The target is Hcp from Myxococcota, the protein whose stacked rings form the tube of the type VI secretion system. The site combines several strands with neighboring loops and offers lysines, a tryptophan and stretches rich in glycine, alanine and proline.

Target sequence: MQNIFWEIDGIKGESTSAQGKDMIELLSFSHGVAMPLTAGPSNTSRASGRCVHNDFTITKYLDIASPTLNLKCCGGEDIKSMKVHIWKADVAGAPHKYMTYTFDSCIITSVSVTGGGDQPIETITFGYKKVTWDYAQQKQEAPGGAKGKSSASFSVEENKGK

The binder is a nanobody, which starts as: QVQLQESGGGLVQAGGSLRLSCAASGSIVIFELMGWYRQAPGKQRELVAHSYLGVEPFYADSVKGRFTISRDNAKNTVYLQMNSLKPEDTAVYYCNADTDDYTRPGGDYWGQGTQVTVSS

Modelled complex:
Amino acid sequence: MQNIFWEIDGIKGESTSAQGKDMIELLSFSHGVAMPLTAGPSNTSRASGRCVHNDFTITKYLDIASPTLNLKCCGGEDIKSMKVHIWKADVAGAPHKYMTYTFDSCIITSVSVTGGGDQPIETITFGYKKVTWDYAQQKQEAPGGAKGKSSASFSVEENKGK
Amino acid sequence: QVQLQESGGGLVQAGGSLRLSCAASGSIVIFELMGWYRQAPGKQRELVAHSYLGVEPFYADSVKGRFTISRDNAKNTVYLQMNSLKPEDTAVYYCNADTDDYTRPGGDYWGQGTQVTVSS
């Protein structure tokens, strides 16, 4: 079951899934942020003041979006918005969108293709100026059950979060 | 504050049709997810249908092909068209909606419910 979709402003993929029609289907993704610590003489402030944001990394099969993604990478073109939607089945088997990444002002930083097996697999990285994390806890079937939403965002350009 | 109000329930013969409505009142918000649940006496509440904004609706297997969910954003109203009704569809039907405001805990709204009774 396909459960990870990449939505890119101005670029269509091949998905026919109800959850991600015309989006790009992903095989995997990887992302991280890190705060380097400084070793100061006093040890009174350990944070460096700048979080390191790794490029977001995805893997996908070669598809209709591949030529455009290569071209965007070659040109270093700014893409206004991207989203990565992550779905799962809830306890009743219904689709639940439990995590969405939203990236503003993105640049495709690399595209690599590995062929020689069945379908070629692409590994693509992109950087961004702002990231938003939106999480939704699975609903309970009865009223008053556990539920919740959590959201945060961070502007790398402004070094400022919310 | 947002309140959901269901209407359109009632008594109907097997094979008949009903159309449920759920209108949102209060401050206007964007609903990311709207749906219908039902609960028969002595049973757990179950999902009937739901629709994420911009996504094709999901239907429980027991109602697929017979029920249709739709919405009118101008009226902040969601509908459930129920065709080919069976006695097994007898339940209290609840409207449910979530907003797109992830910054607020508990942005999960429920209506009071409307009774649907299908006689054989």

Residues are numbered sequentially along each chain, without an antibody numbering scheme. Every structure and effect described here is computed, and none has been confirmed by experiment. Each mutant is compared with its parent, the best design up to that point.

The first mutant is F58I+D108Y. In the binder's CDR2, Phe58 rests on target Gly93, Ala94 and Pro95, while Asp108 in CDR3 forms a salt bridge with target Lys139 and touches Lys147. Of parent and mutant, the better predicted binder is the parent, by far. No reliable complex emerges, so the cause is uncertain, but the swaps remove both a flat packing surface and a charge pair.

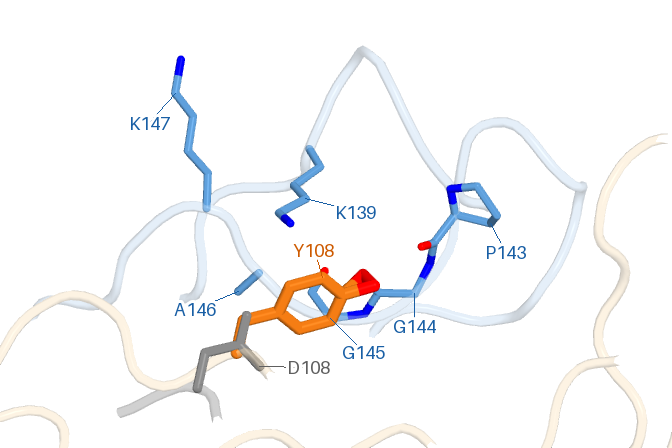
D108Y beside target Lys139 and Lys147, with the old side chain gray, the new one orange and target residues blue. These views use one predicted model apiece and draw its polar contacts as dashes; the description keeps to bonds found in a majority of the models.

Y52F+D98W alters CDR2's Tyr52, which lies against target Trp87 and Lys97 and hydrogen-bonds to the latter's backbone, and CDR3's Asp98, which pairs with target Lys139 and touches Lys149. The predicted result is a large impairment. The mutant cannot be placed with confidence. Losing the tyrosine hydroxyl could be responsible, as could putting a bulky indole between two lysines.

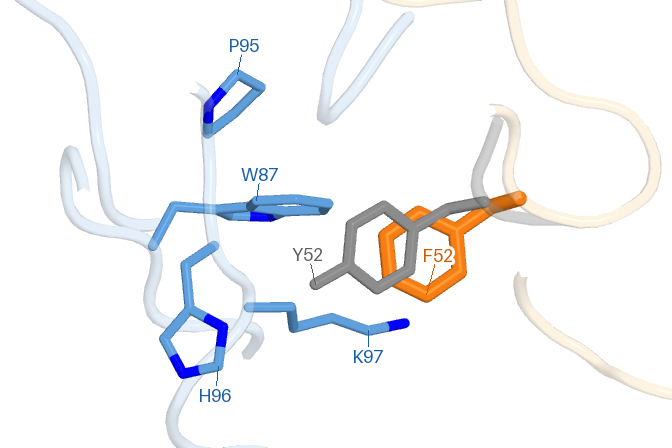
Y52F, laid onto the parent's pose, near target Trp87 and Lys97.

In H50V+D98Y, the same aspartate changes along with His50 of CDR2, which contacts target Pro95 and hydrogen-bonds to its backbone. This mutant is expected to bind far less avidly than the parent. Its binding geometry is unresolved, although a valine side chain cannot supply that hydrogen bond, nor tyrosine the salt bridge.

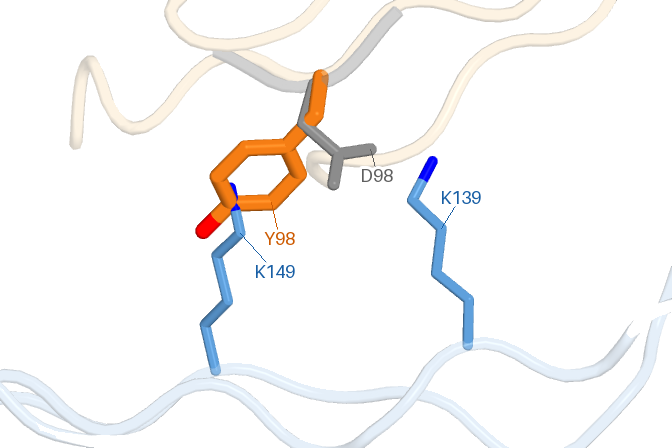
D98Y, laid onto the parent's pose, with target Lys139 and Lys149.

V55L+N96E+G106R spans two binder loops. Val55 in CDR2 touches target Ala18. In CDR3, Asn96 hydrogen-bonds to target Lys139, and Gly106 grazes target Lys147. The computed effect on binding is strongly negative. There is no dependable pose to explain it, though all three residues grow and crowding is one possibility.

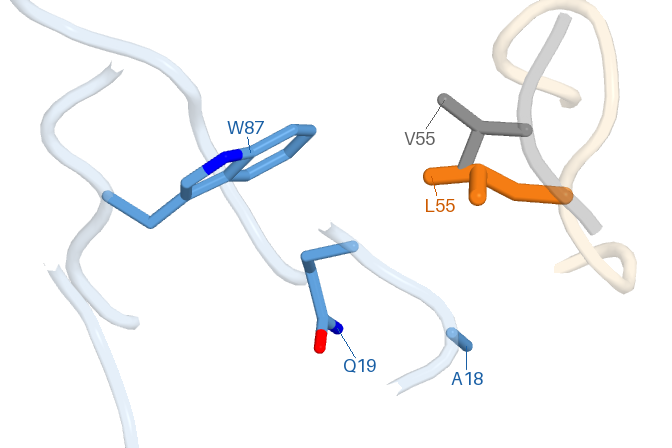
V55L near target Ala18, Gln19 and Trp87.

Y52R+Y102K replaces two binder tyrosines: Tyr52, on target Trp87 and Lys97, and CDR3's Tyr102, which spreads across target Asp134, Tyr135, Ala136 and Lys149. With these swaps, predicted affinity drops steeply. No convincing complex forms, plausibly because two broad rings give way to flexible cations near target lysines.

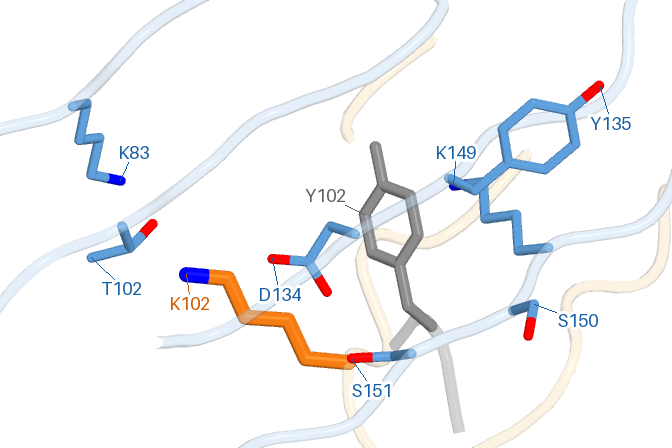
Y102K with target residues including Asp134, Tyr135 and Lys149.

F58Y+R104I+D108N changes binder Phe58, on the target's Gly93 to Pro95 stretch, and binder Asp108, paired with target Lys139. It also replaces Arg104, a CDR3 residue without a lasting contact. Between parent and mutant, the prediction favors the mutant, which becomes the new parent. Tyr58 stays on target Ala94 and Pro95, Ile104 remains unengaged, and Asn108 only brushes the target's Lys139 loop. Elsewhere, binder Glu32 gains a salt bridge to target Lys149, and binder Tyr37 and Val55 reach target Gly144 and Trp87, respectively. These gains may outweigh the bonds that binder positions 96 and 108 lose to Lys139, but no single swap can be credited.

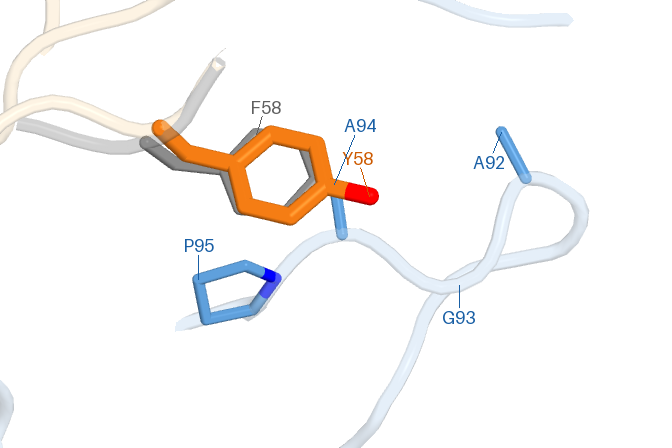
F58Y alongside target Ala92, Gly93, Ala94 and Pro95.

I28D+N108D places acids at binder Ile28, a CDR1 residue with no stable contact, and Asn108, which skims target Lys139, Gly145 and Ala146. The forecast is a probable impairment. Asp108 only grazes target Lys147 and does not recover its salt bridge. The new contacts of binder Glu32 and Tyr37 disappear, as does a bond from binder Asp98 to the target's Ala146 backbone. A neutral residue at 108 may seat the binder better, although I28D could also contribute.

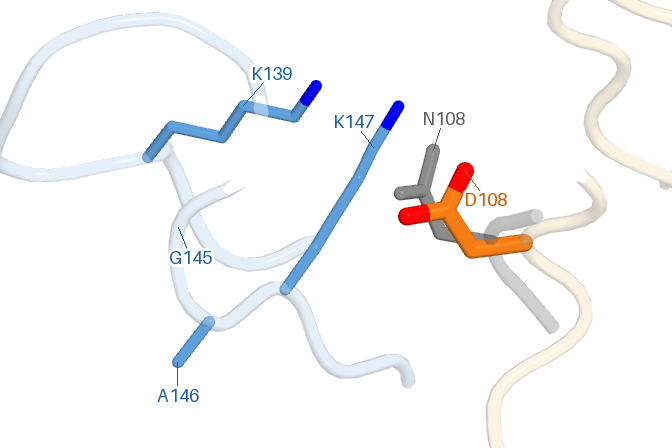
N108D near target Lys139, Gly145, Ala146 and Lys147.

I30T+G107S involves Ile30 in CDR1 and Gly107 in CDR3, neither in steady contact with the target. By prediction, this mutant should bind more avidly than the parent, and both swaps are carried forward. Ser107 settles against target Lys149, binder Tyr102 gains a backbone-to-backbone hydrogen bond with target Ser151, and binder Asn108 bonds to target Lys139. Serine is less flexible than glycine and may steady CDR3.

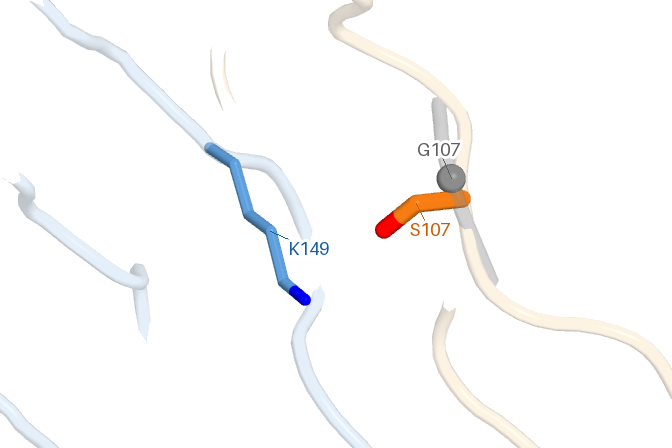
G107S next to target Lys149.

D100S+S107G removes that serine from its contact with target Lys149 and changes Asp100, an unengaged CDR3 residue. The modelled effect on binding is negative. Neither new residue holds a contact, and the bonds just gained to target Ser151 and Lys139 vanish. Because binder Thr30 is still present, this supports a role for Ser107, though D100S prevents a clean test.

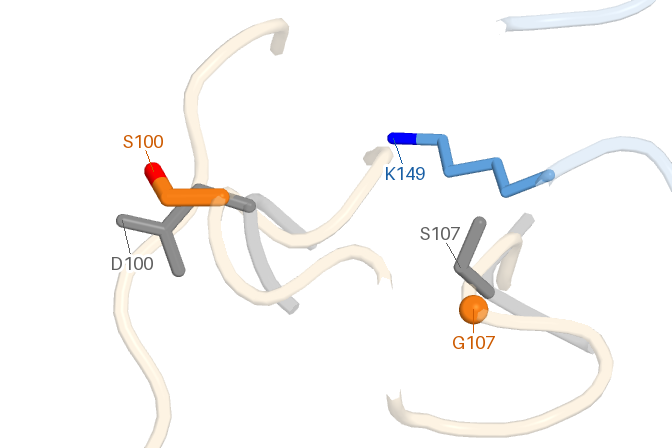
S107G and D100S, shown with target Lys149.

In E56D+Y58R+D100L, binder Asp100 changes along with two CDR2 residues: Glu56, now salt-bridged to target Lys21, and Tyr58, on target Ala94 and Pro95. Where these swaps are made, computed affinity falls sharply. No trustworthy pose remains. Arginine may suit the small nonpolar patch poorly, and the shorter acid may fall short of Lys21.

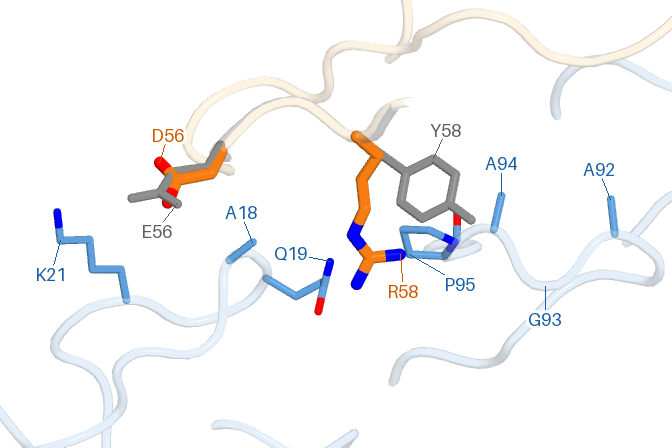
Y58R and E56D, laid onto the parent's pose, near target Lys21, Ala94 and Pro95.

Y58K+D98I exchanges the same binder tyrosine together with Asp98, which in this parent touches target Gly145 and Lys149 and bonds to the Ala146 backbone. Of the two designs, the parent is predicted to bind much better. The mutant's placement is uncertain. Lysine offers no ring to lay against proline, and isoleucine has no side-chain hydrogen bond to give, so either could be at fault.

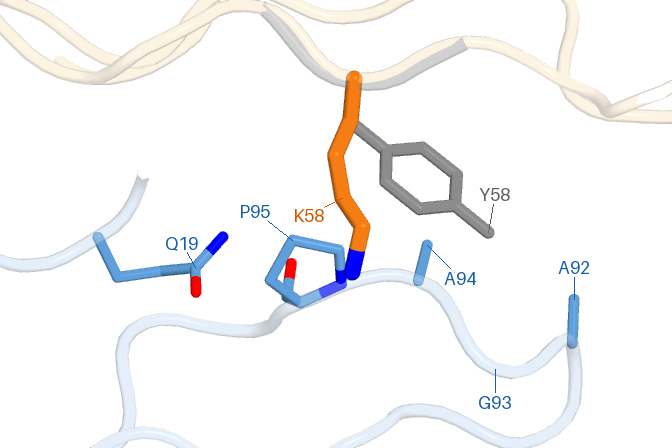
Y58K, laid onto the parent's pose, near target Gln19, Ala94 and Pro95.

Y102W+S107R enlarges two CDR3 residues that both touch target Lys149, with Tyr102 also covering target Asp134 to Ala136 and Ser151. The predicted result is a severe impairment. The binder shifts, and Trp102 leaves the Asp134 strand to lie on target Ser151 and Lys162. Arg107 hydrogen-bonds to target Lys149 and Ser151, and new bonds form to Lys139, but binder Tyr37 and Val55 lose packing. The added polar bonds apparently do not repay the displacement.

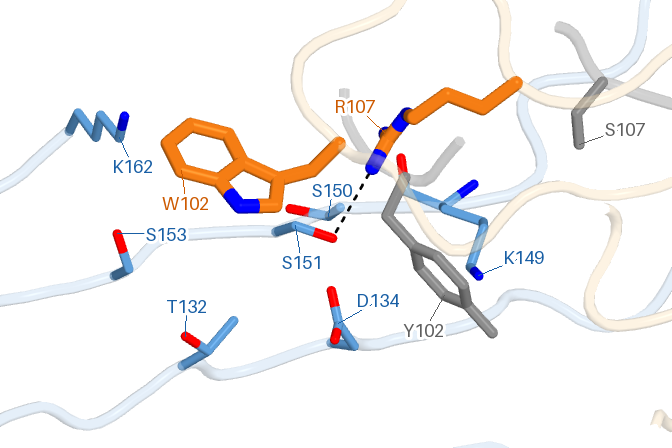
Y102W and S107R among target Asp134, Lys149, Ser151 and Lys162.

I104S+N108D alters binder Ile104, now just within reach of target Lys149, and binder Asn108, which bonds to target Lys139 and rests on Gly145. The mutant is expected to bind less avidly than the parent. Ser104 makes no lasting contact. Asp108 does form a salt bridge with Lys139, yet binder Glu32, Arg45 and Asn96 lose links to target Lys149, Pro143 and Gly145, respectively. One favorable charge pair seems to matter less than the surrounding fit.

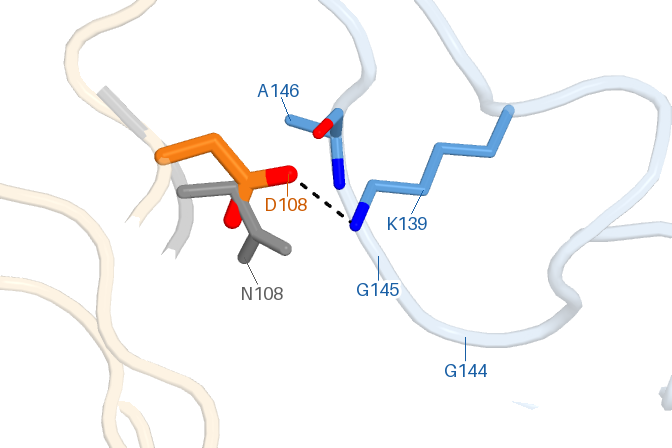
N108D with target Lys139 and Gly144 to Ala146.

Y58F+Y102F+S107Y strips the hydroxyls from binder Tyr58, on target Ala94 and Pro95, and binder Tyr102, on the target's Asp134 strand. It also puts a ring in place of Ser107, beside target Lys149. The effect on predicted binding is heavily negative. Phe58 keeps its patch and Tyr107 meets Lys149, but the pose moves and Phe102 retains only target Ser151. The resemblance to Y102W+S107R suggests a need for tyrosine at 102, a small residue at 107, or both.

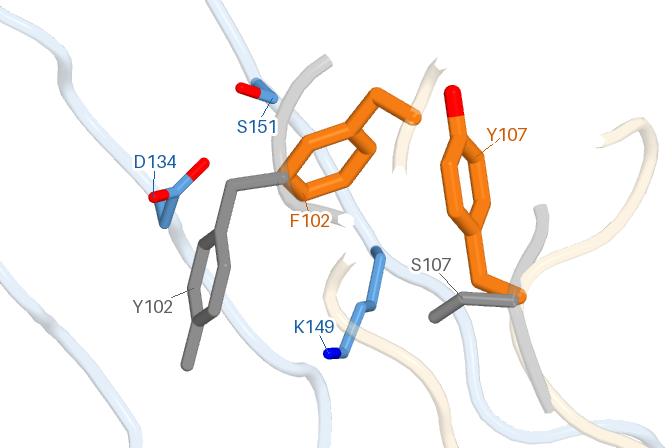
Y102F and S107Y near target Asp134, Lys149 and Ser151, with the parent laid onto the mutant's pose.

V29A+G106D changes Val29 in CDR1 and Gly106 in CDR3, both without a persistent target contact. With these swaps, predicted affinity climbs, and the mutant becomes the parent. Neither new residue engages the target, but binder Pro105 gains a backbone-to-backbone hydrogen bond with target Lys149, while binder Tyr102 gives up its packing on target Ser151. Direct contacts of the swapped residues do not explain the gain. Replacing glycine may favor a useful loop shape.

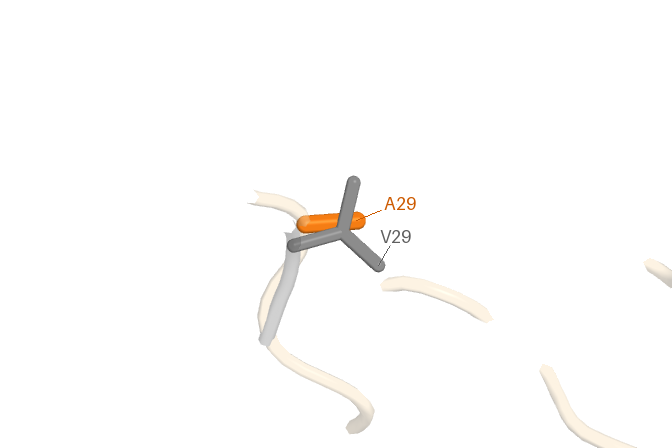
V29A, with no target residue close enough to be drawn.

N96Q+P105R+N108H alters that proline and two CDR3 asparagines. Asn96 touches target Gly144 and bonds to the Gly145 backbone, and Asn108 bonds to target Lys139. Of parent and mutant, the better modelled binder is the parent. Gln96 and Arg105 lose hold of the target, His108 bonds instead to the Gly144 backbone, and binder Tyr37 and Arg45 leave target Pro143. The larger side chains probably disturb a close fit around this loop.

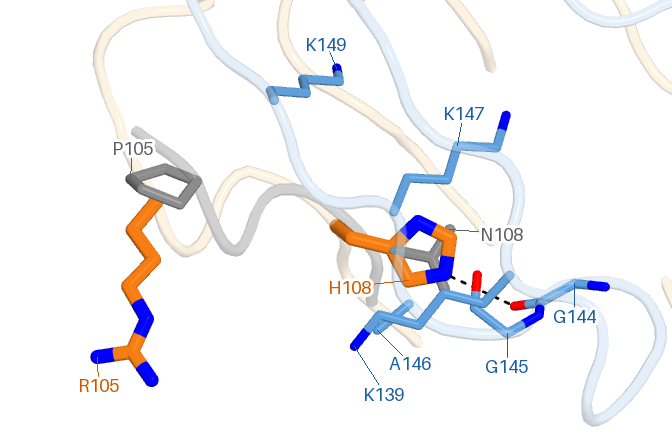
N108H and P105R near target Lys139, Gly144, Ala146 and Lys149.

D98L+S107I puts aliphatic side chains at binder Asp98, which bonds to the target's Ala146 backbone, and binder Ser107. Both old residues touch target Lys149. The prediction is a major impairment. No credible pose is found. Leucine roughly matches aspartate in shape but lacks its polarity, and isoleucine may crowd position 107.

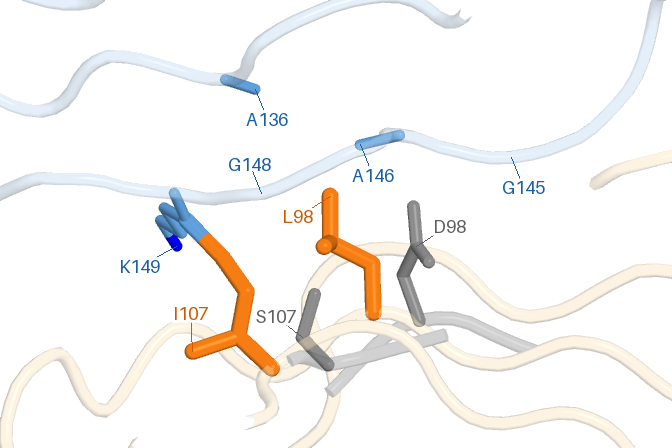
D98L and S107I with target residues including Gly145, Ala146 and Lys149.

The best design overall carries V29A+I30T+F58Y+R104I+G106D+G107S+D108N. Its complex is modelled with confidence, and it is predicted to bind far better than the starting nanobody.

Final sequence: QVQLQESGGGLVQAGGSLRLSCAASGSIATFELMGWYRQAPGKQRELVAHSYLGVEPYYADSVKGRFTISRDNAKNTVYLQMNSLKPEDTAVYYCNADTDDYTIPDSNYWGQGTQVTVSS

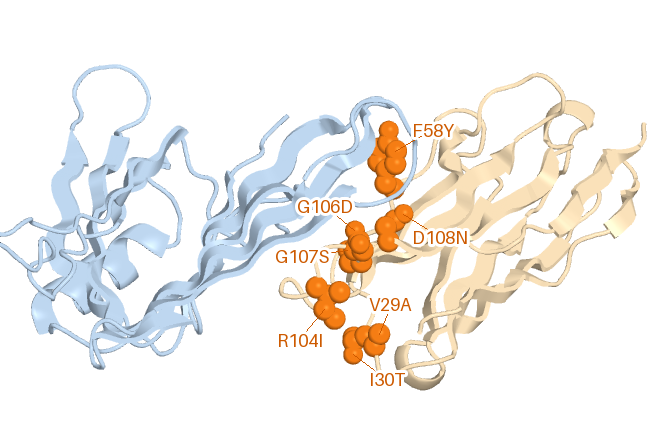
The whole final complex, with the target pale blue, the binder pale orange and side chains that differ from the start as orange spheres.

The predictions favor a binder that lays aromatic rings on the target's strands: Tyr52 on target Trp87 and Lys97, tyrosine or phenylalanine at 58 on target Ala94 and Pro95, and Tyr102 across target Asp134 to Ala136. Binder His50 and Val55 extend this packing. Around the target's glycine-rich loop and its flanking lysines, they favor short polar side chains, namely Asn96, Asp98, Ser107 and a neutral Asn108. The binder's framework residues Tyr37, Arg45 and Trp110 support target Pro143. Target Lys149 is a hub, met by binder Glu32, which also pairs with target Lys97, and by the backbones of binder Thr99 and Pro105.

Replacing the CDR3 glycines with Asp106 and Ser107 accompanies predicted gains. The changes to avoid are hydrophobic residues at 98, cations in place of the interface rings, substitutes for Tyr102, bulk at 107 and a return to aspartate at 108. Since every mutant combines swaps, each of these preferences remains an inference, firmest where the same pattern recurs with different partners.